Fitting a nanobody to an arthropod RCC1-like protein

This site on an arthropod RCC1-like G exchanging factor-like protein is built from loops that mix carboxylates, amides, arginines and aromatic rings. A binder must strip water from these groups and repay the cost with well-placed partners. All structures and binding effects described here are model predictions, not experimental findings.

Target sequence: MSVVVCGQDHTLFLTASGKVYSCGWSADGQTGLGHYNNQFEPSLVKGDIEGEKIVQLSCAADCVLAVSDKGDVFGWGNSEYSQLNSATDLQQINIPKKLNLGLGKITQVAAGGTMCVVVNEKGSVYVWGYGILGQGPNVSSSKIPVLLPEPLFGLNEFNPDAKVVQLACGLSHFAAVTNKFHLYMWGRNRDDCLGLGKNHGDQFFPFKIAVPAEVLKVSCGVDHTAVLCRAFA

Starting nanobody: QVQLVESGGGLVQAGGSLRLSCGASGTDISNQYAGWYRQASGKQRELVASINHDGSLQYADSVKGRFTISRDNAKNTVYLQMNSLKPEDTAVYYCKANIVEDYVKYTYWGQGTQVTVSS

Backbone model:
């Protein structure tokens, strides 16, 4: 077992060989085990990920995204806001399905409560679902992936090779780390989870967080709180 | 506090009909996801029918054409009309609501209502 990923009420386990096990609540099929009952013991998740080497999982609530070593994306669980629309018209699925996004090879995924984010190998970030998508205060949903412009993540004439390489999320907020070790965040600023200081509002565009160190990795919580990780020696 | 209460279950002969109701209190389920699930003795829970926040519908293949999900937002209630009932439909039926408020989703289950279809 290499990684533990916790949704709102279920747990996923990613092994070194790229296999996925799950247990817990499956009211929307988020255990991916073909049923809607509570699963008390970890069980192997199959479906379209059978035979795949999964390298990253994300789930903050009850929509699960997975990415393989080949850059293929898979999803299961809740799809009430079309999170899994590329694979299904159903409002939920209880077994993994491949998502044919048409966005090239995906390297990182993030699944919030109602919103999904991916980044491809070129560092292009796409968002969809329902929430604060990072497209400004007047856009709260999209049924298809929409590109967030690269300049929002620091691509400019002074950093012409800047690109996003890591994603993380909580229920309604998202984080991205670039190859320049910069942290960007957007979404609902509940309990100051965006690292902007007390009493700041929601962020409707990716915003660079002033961290006095190089940010190598970020992790967010899954139980209605997020933790911004700082890498200090 | 938030409560979903199913009613309308009971004993019915094969070929008969029942209408299940799921009334909500402590929250407004208008234009939210609601679904009917069932669990027969010794079996896993399965989705029967659902209605999404946008009104789109979903049915299990085993009930398509026989069951109809609907809702009355004024009564804060979701219904399952079950026609042409078969013994295989015997199960406890559960109502579920997924409530999205301020981009956060909350899930609630009812206590269940027994439906028994005799041959």
């Amino acid at each position: 077992m290499s990684v533990v990923v916790c949704g709102q009420d279920h747990t996923l386990f990613l092994t070194a060989s790229g296999k996925v096990y799950s247990c817990g609540w499956s009211a929307d099929g988020q255990t991916g085990l073909g049923h809607y009952n509570n699963q008390f013991e970890p069980s192997l998740v199959k479906g379209d990920i059978e035979g795949e080497k999964i390298v990253q999982l994300s789930c903050a609530a009850d929509c699960v995204l997975a990415v393989s070593d080949k850059g293929d994306v898979f999803g299961w669980g809740n799809s009430e806001y079309s999170q899994l629309n590329s694979a299904t018209d159903l409002q939920q699925i209880n077994i993994p399905k491949k998502l044919n996004l048409g966005l090239g090879k995906i390297t990182q995924v993030a699944a919030g409560g109602t919103m999904c984010v991916v980044v491809n190998e070129k560092g292009s970030v796409y968002v969809w679902g329902y929430g604060i998508l990072g497209q400004g205060p007047n856009v709260s949903s999209s049924k298809i992936p929409v590109l967030l412009p690269e300049p929002l993540f620091g691509l400019n004439e002074f950093n012409p090779d800047a690109k996003v390489v890591q994603l993380a999320c909580g229920l309604s907020h998202f984080a991205a780390v670039t190859n320049k070790f910069h942290l960007y965040m957007w979404g609902r600023n509940r309990d100051d989870c965006l690292g902007l200081g007390k009493n700041h509002g929601d962020q409707f565009f990716p915003f660079k967080i002033a961290v006095p160190a190089e940010v190598l990795k970020v992790s967010c919580g899954v139980d209605h709180t997020a933790v911004l990780c700082r890498a200090f020696a | 506090q938030v409560q979903l209460v199913e009613s309308g279950g009971g004993l019915v002969q094969a070929g008969g009909s029942l209408r299940l109701s799921c009334g909500a209190s402590g929250t407004d389920i208008s234009n939210q996801y609601a679904g009917w699930y069932r669990q027969a003795s010794g079996k896993q829970r399965e989705l029967v029918a659902s209605i999404n926040h946008d009104g789109s519908l979903q049915y299990a293949d085993s009930v398509k054409g026989r069951f109809t999900i609907s809702r009355d937002n004024a009564k804060n209630t979701v219904y399952l009309q079950m026609n042409s009932l078969k013994p295989e439909d015997t199960a406890v039926y559960y109502c579920k609501a997924n409530i999205v408020e301020d981009y956060v989703k909350y899930t609630y289950w009812g206590q269940g209502t027994q439906v028994t279809v005799s041959s």

Residues are numbered sequentially along each chain, not by an antibody scheme. Each mutant is compared with its parent, the best design so far.

The first mutant combines Ser50→Arg in CDR2 with Asp102→Tyr in CDR3. Ser50 hydrogen-bonds to target Gln91, and Asp102 forms a salt bridge with target Arg188. Engineered into the parent, the pair loosens predicted binding and is dropped. Arg50 bonds to target Gln92 instead, while Tyr102 holds Arg188 only through its backbone. The lost charge pair is a plausible cost, though either substitution could be responsible.

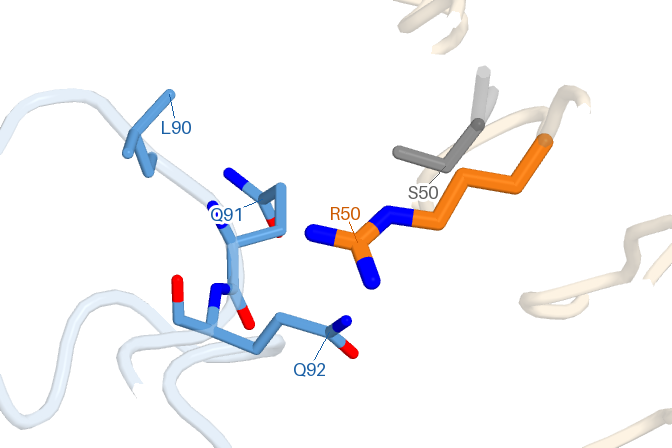
Ser50→Arg near target Leu90, Gln91 and Gln92, with the old side chain gray, the new one orange and target residues blue. In every panel, a dashed line is a polar contact in that particular model; some don't hold up in repeat predictions, and the text doesn't count them.

Tyr33→Thr, in CDR1, removes a side chain that lies against target Glu80 and Gln91 and hydrogen-bonds to Gln92. In terms of modelled binding, it is neither a gain nor a loss, and the parent stays. Thr33 bonds to Glu80, which suggests that a small polar group can compensate for the ring.

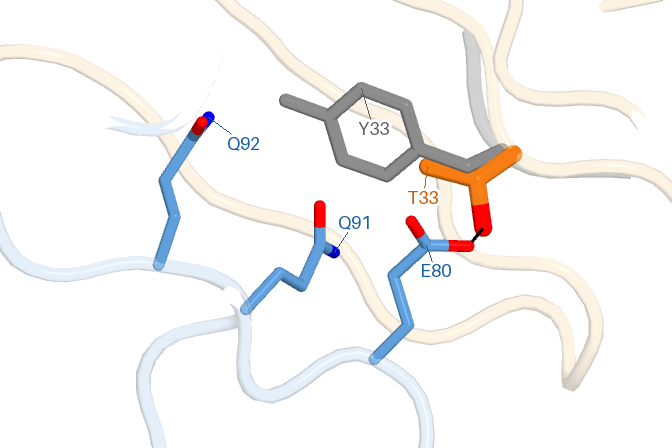
Tyr33→Thr with target Glu80, Gln91 and Gln92.

Consider Tyr33→Met with Asn52→Arg in CDR2. Both original residues touch target Glu80 and Gln91, and Asn52 bonds to the Glu80 backbone. Predicted affinity is lowered, so neither is kept. Met33 cannot replace the bond to target Gln92, and Arg52 bonds to the backbone of target Asp89 instead. Since threonine is tolerated at 33, suspicion leans toward the arginine.

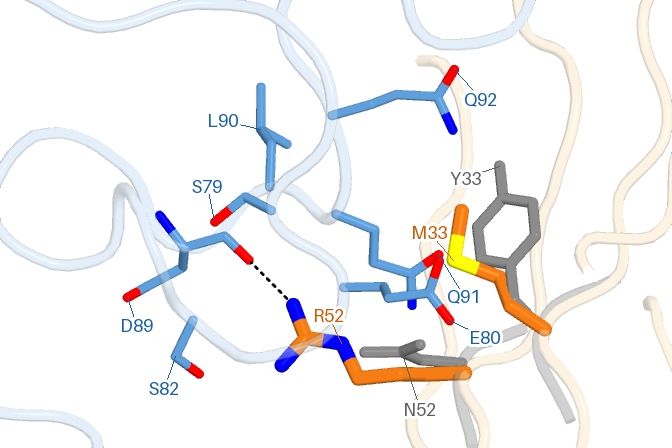
Asn52→Arg and Tyr33→Met around target Glu80, Asp89 and Gln91.

Gln58→Leu in CDR2 comes with Asn98→Arg in CDR3. Gln58 touches target Leu90 and bonds to the Gln91 backbone, while Asn98 bonds to target Asp28 and Glu80. With these substitutions, computed affinity falls, and the parent stands. Leu58 keeps only the Leu90 contact, and Arg98 forms salt bridges with target Asp28, Asp62 and Glu80. Those bridges may not repay the burial of a large charged group, or the bond lost at 58 may dominate.

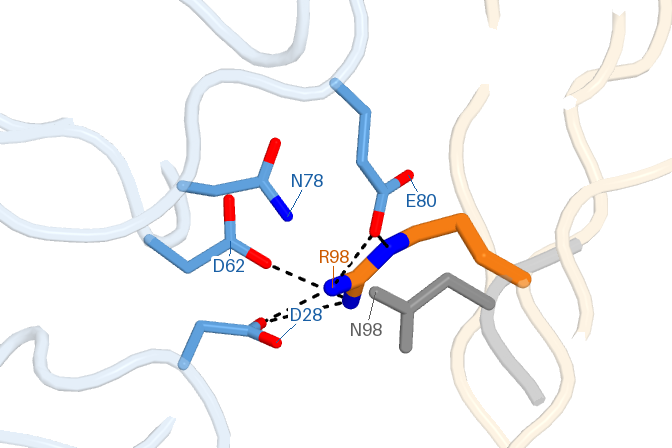
Asn98→Arg among target Asp28, Asp62, Asn78 and Glu80.

The next mutant carries Tyr33→Asn, Tyr103→Arg and Lys105→Tyr. In CDR3, Tyr103 rests on target Tyr130, Gly131 and Ile132, and Lys105 pairs with target Asp28 and Asp62. Built into the parent, the set is predicted to loosen binding and is discarded. Asn33 bonds to target Glu80 and Tyr81, Arg103 loses Tyr130, and Tyr105 replaces salt bridges with hydrogen bonds. A neutral phenol probably serves these acids less well than lysine.

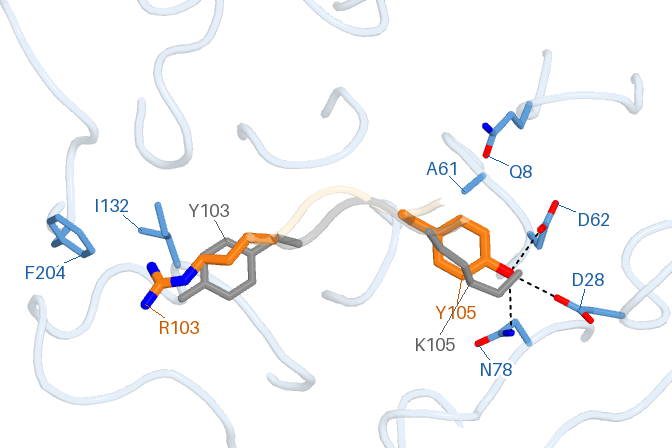
Lys105→Tyr and Tyr103→Arg with target Asp28, Asp62, Asn78 and Ile132.

His53→Pro and Gln58→Asp both alter CDR2. His53 bonds to the backbone of target Glu80 and touches Tyr81, while Gln58 lies by target Leu90. For predicted binding, this is a large step backward, and the parent remains. No reliable bound arrangement emerges, so contacts cannot explain it. Proline may distort the loop, and aspartate may be too short to replace glutamine.

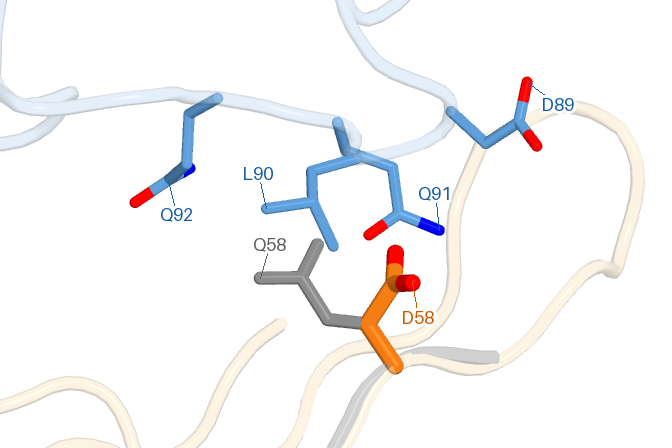
Gln58→Asp laid onto the parent's pose, near target Asp89, Leu90, Gln91 and Gln92.

Consider Val104→Gln, at a CDR3 position touching target Arg190. Expected affinity is raised, and this mutant becomes the parent. Gln104 keeps Arg190 and reaches target Leu171, while neighboring Lys105 gains contacts with target Gln8, Asn78 and Gly113. The longer side chain appears to help seat this stretch of the loop.

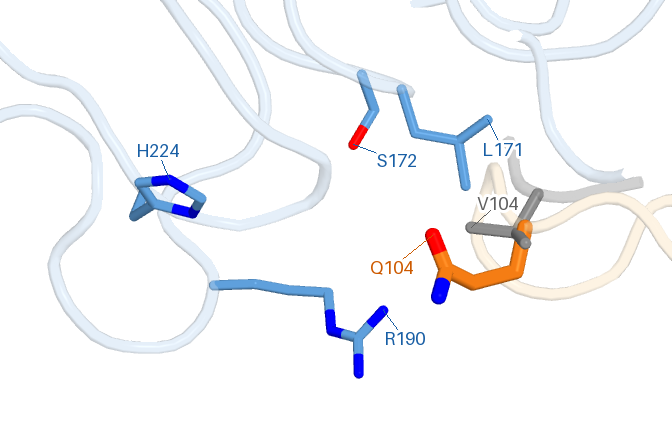
Val104→Gln with target Leu171, Ser172, Arg190 and His224.

Tyr33→Asn now accompanies Lys96→Thr. Lys96, in CDR3, bonds to the backbone of target Ala27 and forms a salt bridge with Asp28. With this pair, predicted affinity falls, and both are set aside. Asn33 bonds to target Glu80, but Thr96 finds no lasting partner. Losing the lysine's reach and charge is the likely cost.

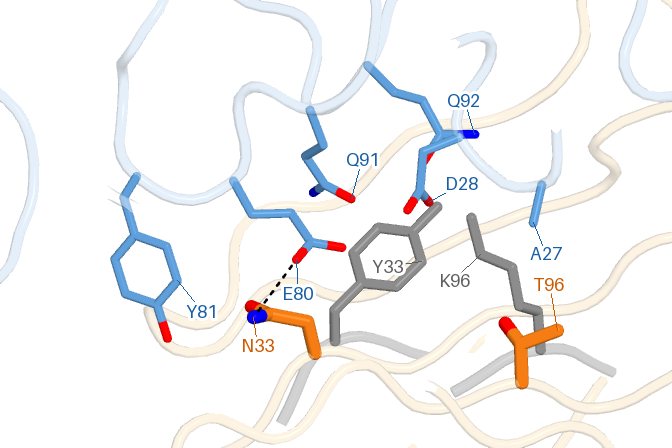
Tyr33→Asn and Lys96→Thr near target Ala27, Asp28, Glu80 and Gln92.

Asn52→Asp changes the amide that bonds to the backbone of target Glu80 and touches Gln91. Introduced alone, it weakens modelled binding and is not retained. Asp52 still touches Gln91, but loses the hydrogen bond and brings negative charge close to Glu80. Since the shape scarcely changes, charge and the missing donor are the probable causes.

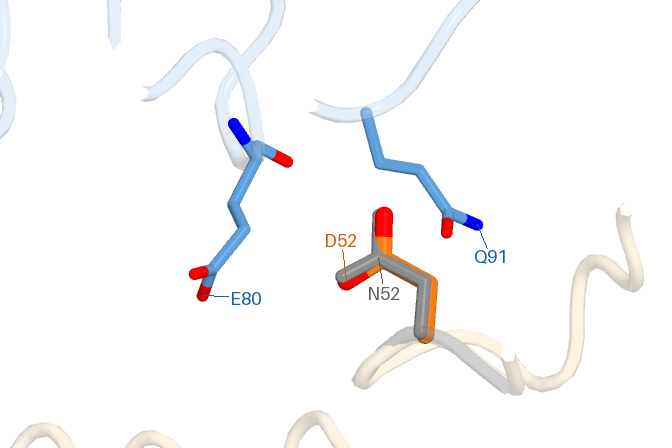
Asn52→Asp beside target Glu80 and Gln91.

Tyr33→Phe, Ser50→Gln and Tyr103→Thr come together. Tyr33 and Ser50 bond to target Gln92 and Gln91 respectively, and Tyr103 covers target Tyr130 through Ile132 and Arg188. In computed binding, this mutant falls far behind the parent and is dropped. Its placement on the target is uncertain, leaving lost bonds and reduced coverage at 103 as conjectures.

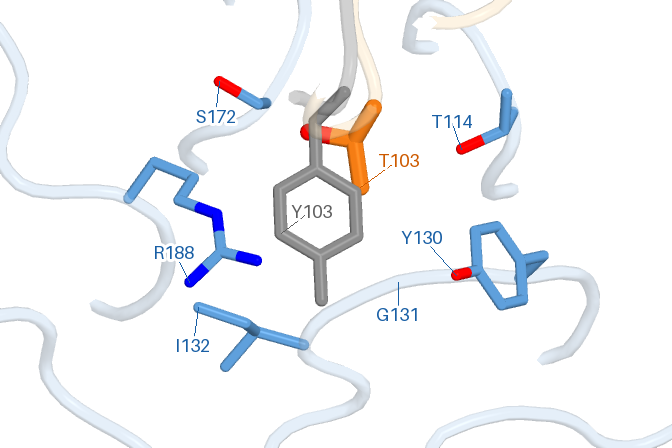
Tyr103→Thr with target Tyr130, Gly131, Ile132 and Arg188.

Take Ser56→Met in CDR2 with Val100→Ile in CDR3. Ser56 bonds to target Gln91 through both backbone and side chain, and Val100 sits against target Tyr81 and Thr114. Predicted affinity is lowered, leaving the parent unchanged. Met56 retains only the backbone bond, and both Ile100 and Lys105 lose touch with Thr114. The added bulk may shift CDR3, though the effects are not separated.

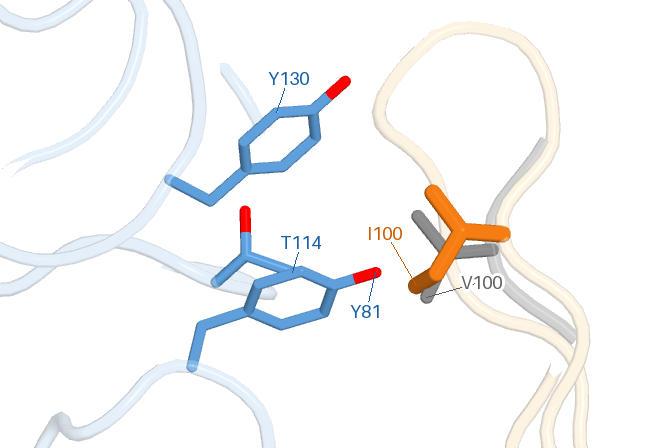
Val100→Ile with target Tyr81, Thr114 and Tyr130.

Ser50→Tyr, Ser56→Lys and Tyr103→Leu replace the serines bonded to target Gln91 and the ring beside target Tyr130. With these substitutions, modelled affinity rises, and all three pass into the new parent. Tyr50 lies against Gln91 and bonds to its backbone, Lys56 bonds to the backbone of target Asp89, and Leu103 keeps the ring's contacts while adding target Ser172. Credit cannot be divided, but position 50 evidently accepts bulk, and 103 need not be aromatic.

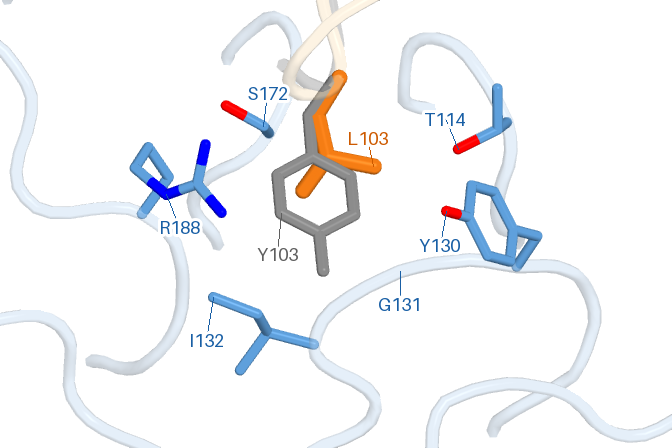
Tyr103→Leu among target Tyr130, Gly131, Ile132, Ser172 and Arg188.

Asn52→Asp is next paired with Leu103→Ile. Asn52 now bonds to target Gln91, and Leu103 covers the patch just described. Placed in the parent, the pair greatly loosens predicted binding and is rejected. Asp52 keeps Gln91, but Ile103 loses target Tyr130, Gly131 and Ile132. Branching near the backbone may suit this patch poorly, compounding the penalty already seen for Asp52.

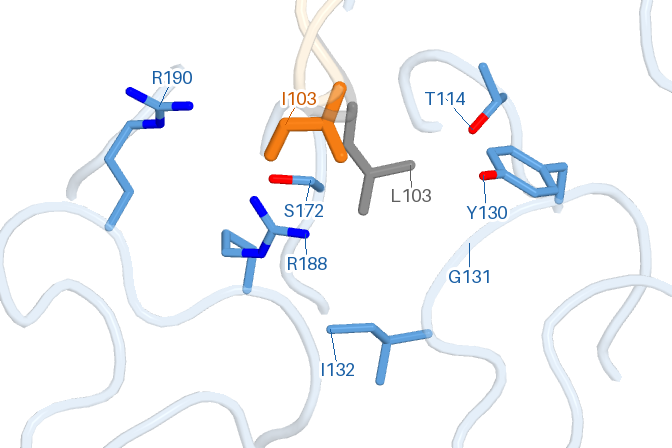
Leu103→Ile with target Tyr130, Gly131, Ile132, Ser172 and Arg188.

Another mutant combines Tyr33→Trp, Asn98→Ile and Lys105→Thr. Tyr33 touches target Glu80, Asn98 bonds to target Asp28 and Glu80, and Lys105 pairs with target Asp62. In terms of expected binding, it is a large step backward and goes no further. The complex cannot be modelled dependably, but leaving the carboxylates without their partners is a plausible cause.

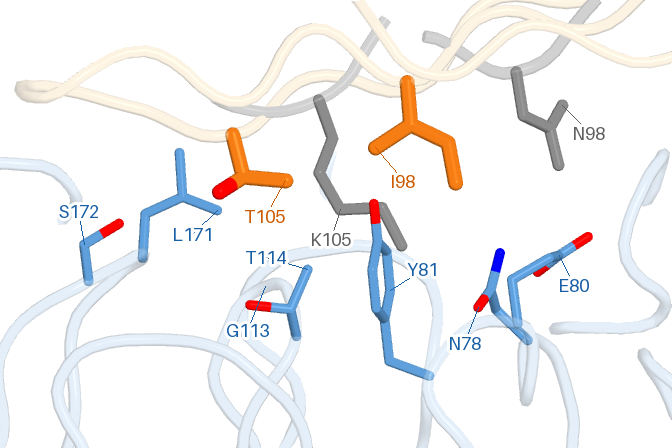
Lys105→Thr and Asn98→Ile near target Asn78, Glu80, Gly113 and Thr114.

Consider Asn98→Trp alone, replacing the amide between target Asp28 and Glu80. Predicted affinity is sharply lowered, so asparagine stays. Trp98 keeps a bond to Asp28 and spreads onto target Asn78, Gln91 and Gln92, but loses the bond to Glu80. The indole probably crowds a polar space: touching more residues does not ensure a better fit.

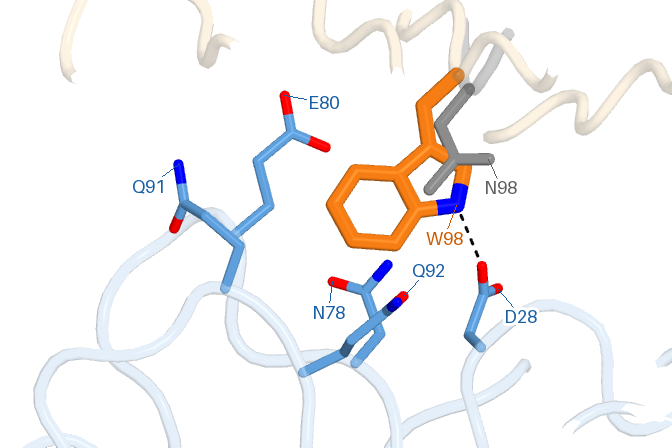
Asn98→Trp among target Asp28, Asn78, Glu80, Gln91 and Gln92.

Tyr33→Asn is combined with Asp54→Glu in CDR2. Tyr33 contacts target Glu80, Gln91 and Gln92, while Asp54 has no persistent partner. With this pair, computed affinity rises, and both are kept. Asn33 bonds to Glu80, and Glu54 forms a salt bridge with target Lys143, presumably through its extra reach. Neither is tested alone, but the result suggests that the earlier Asn33 mutants suffer from their other substitutions.

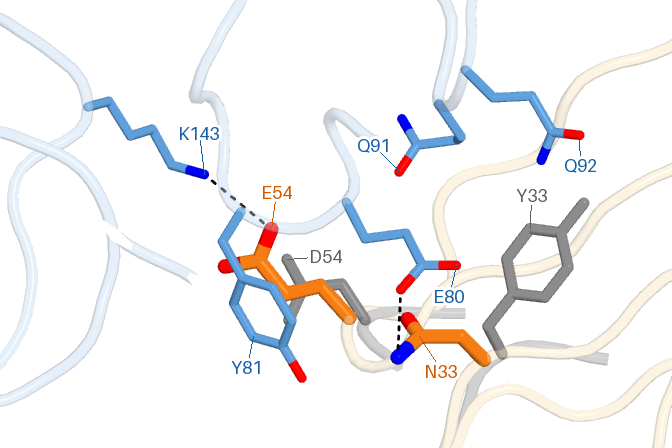
Tyr33→Asn and Asp54→Glu with target Glu80, Gln91, Gln92 and Lys143.

This mutant is the best design overall, with a confidently modelled interface and predicted binding far better than at the start. It carries Tyr33→Asn, Ser50→Tyr, Asp54→Glu, Ser56→Lys, Tyr103→Leu and Val104→Gln.

Final nanobody: QVQLVESGGGLVQAGGSLRLSCGASGTDISNQNAGWYRQASGKQRELVAYINHEGKLQYADSVKGRFTISRDNAKNTVYLQMNSLKPEDTAVYYCKANIVEDLQKYTYWGQGTQVTVSS

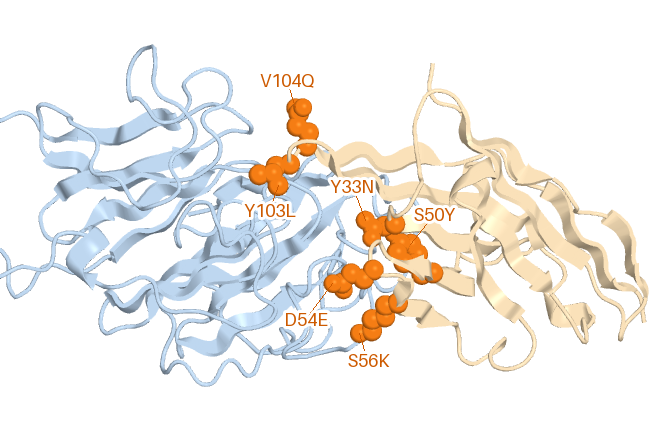
The final complex, with the target pale blue, the binder pale orange and side chains that differ from the start as orange spheres.

The predictions favor a binder that meets target Asp28, Asp62 and Glu80 with lysines at 96 and 105 and a compact amide at 98. Elsewhere in CDR3, they favor valine at 100 against target Tyr81 and Thr114, an acid at 102 for target Arg188 and Arg190, leucine at 103 over target Tyr130 through Ile132, and glutamine at 104 reaching target Leu171. In the other loops, the preferred combination is a small polar residue at 33, tyrosine at 50, a neutral amide at 52, histidine at 53, glutamate at 54, lysine at 56 and glutamine at 58. Binder framework residues, including Tyr37, Arg45 and Trp109, also meet the target around Trp25 and Tyr36, but their contribution is untested.

The clearest things to avoid, each predicted from a lone substitution, are aspartate at 52 and tryptophan at 98. Combined substitutions also caution, less firmly, against removing the CDR3 lysines, putting proline at 53, or placing threonine or isoleucine at 103.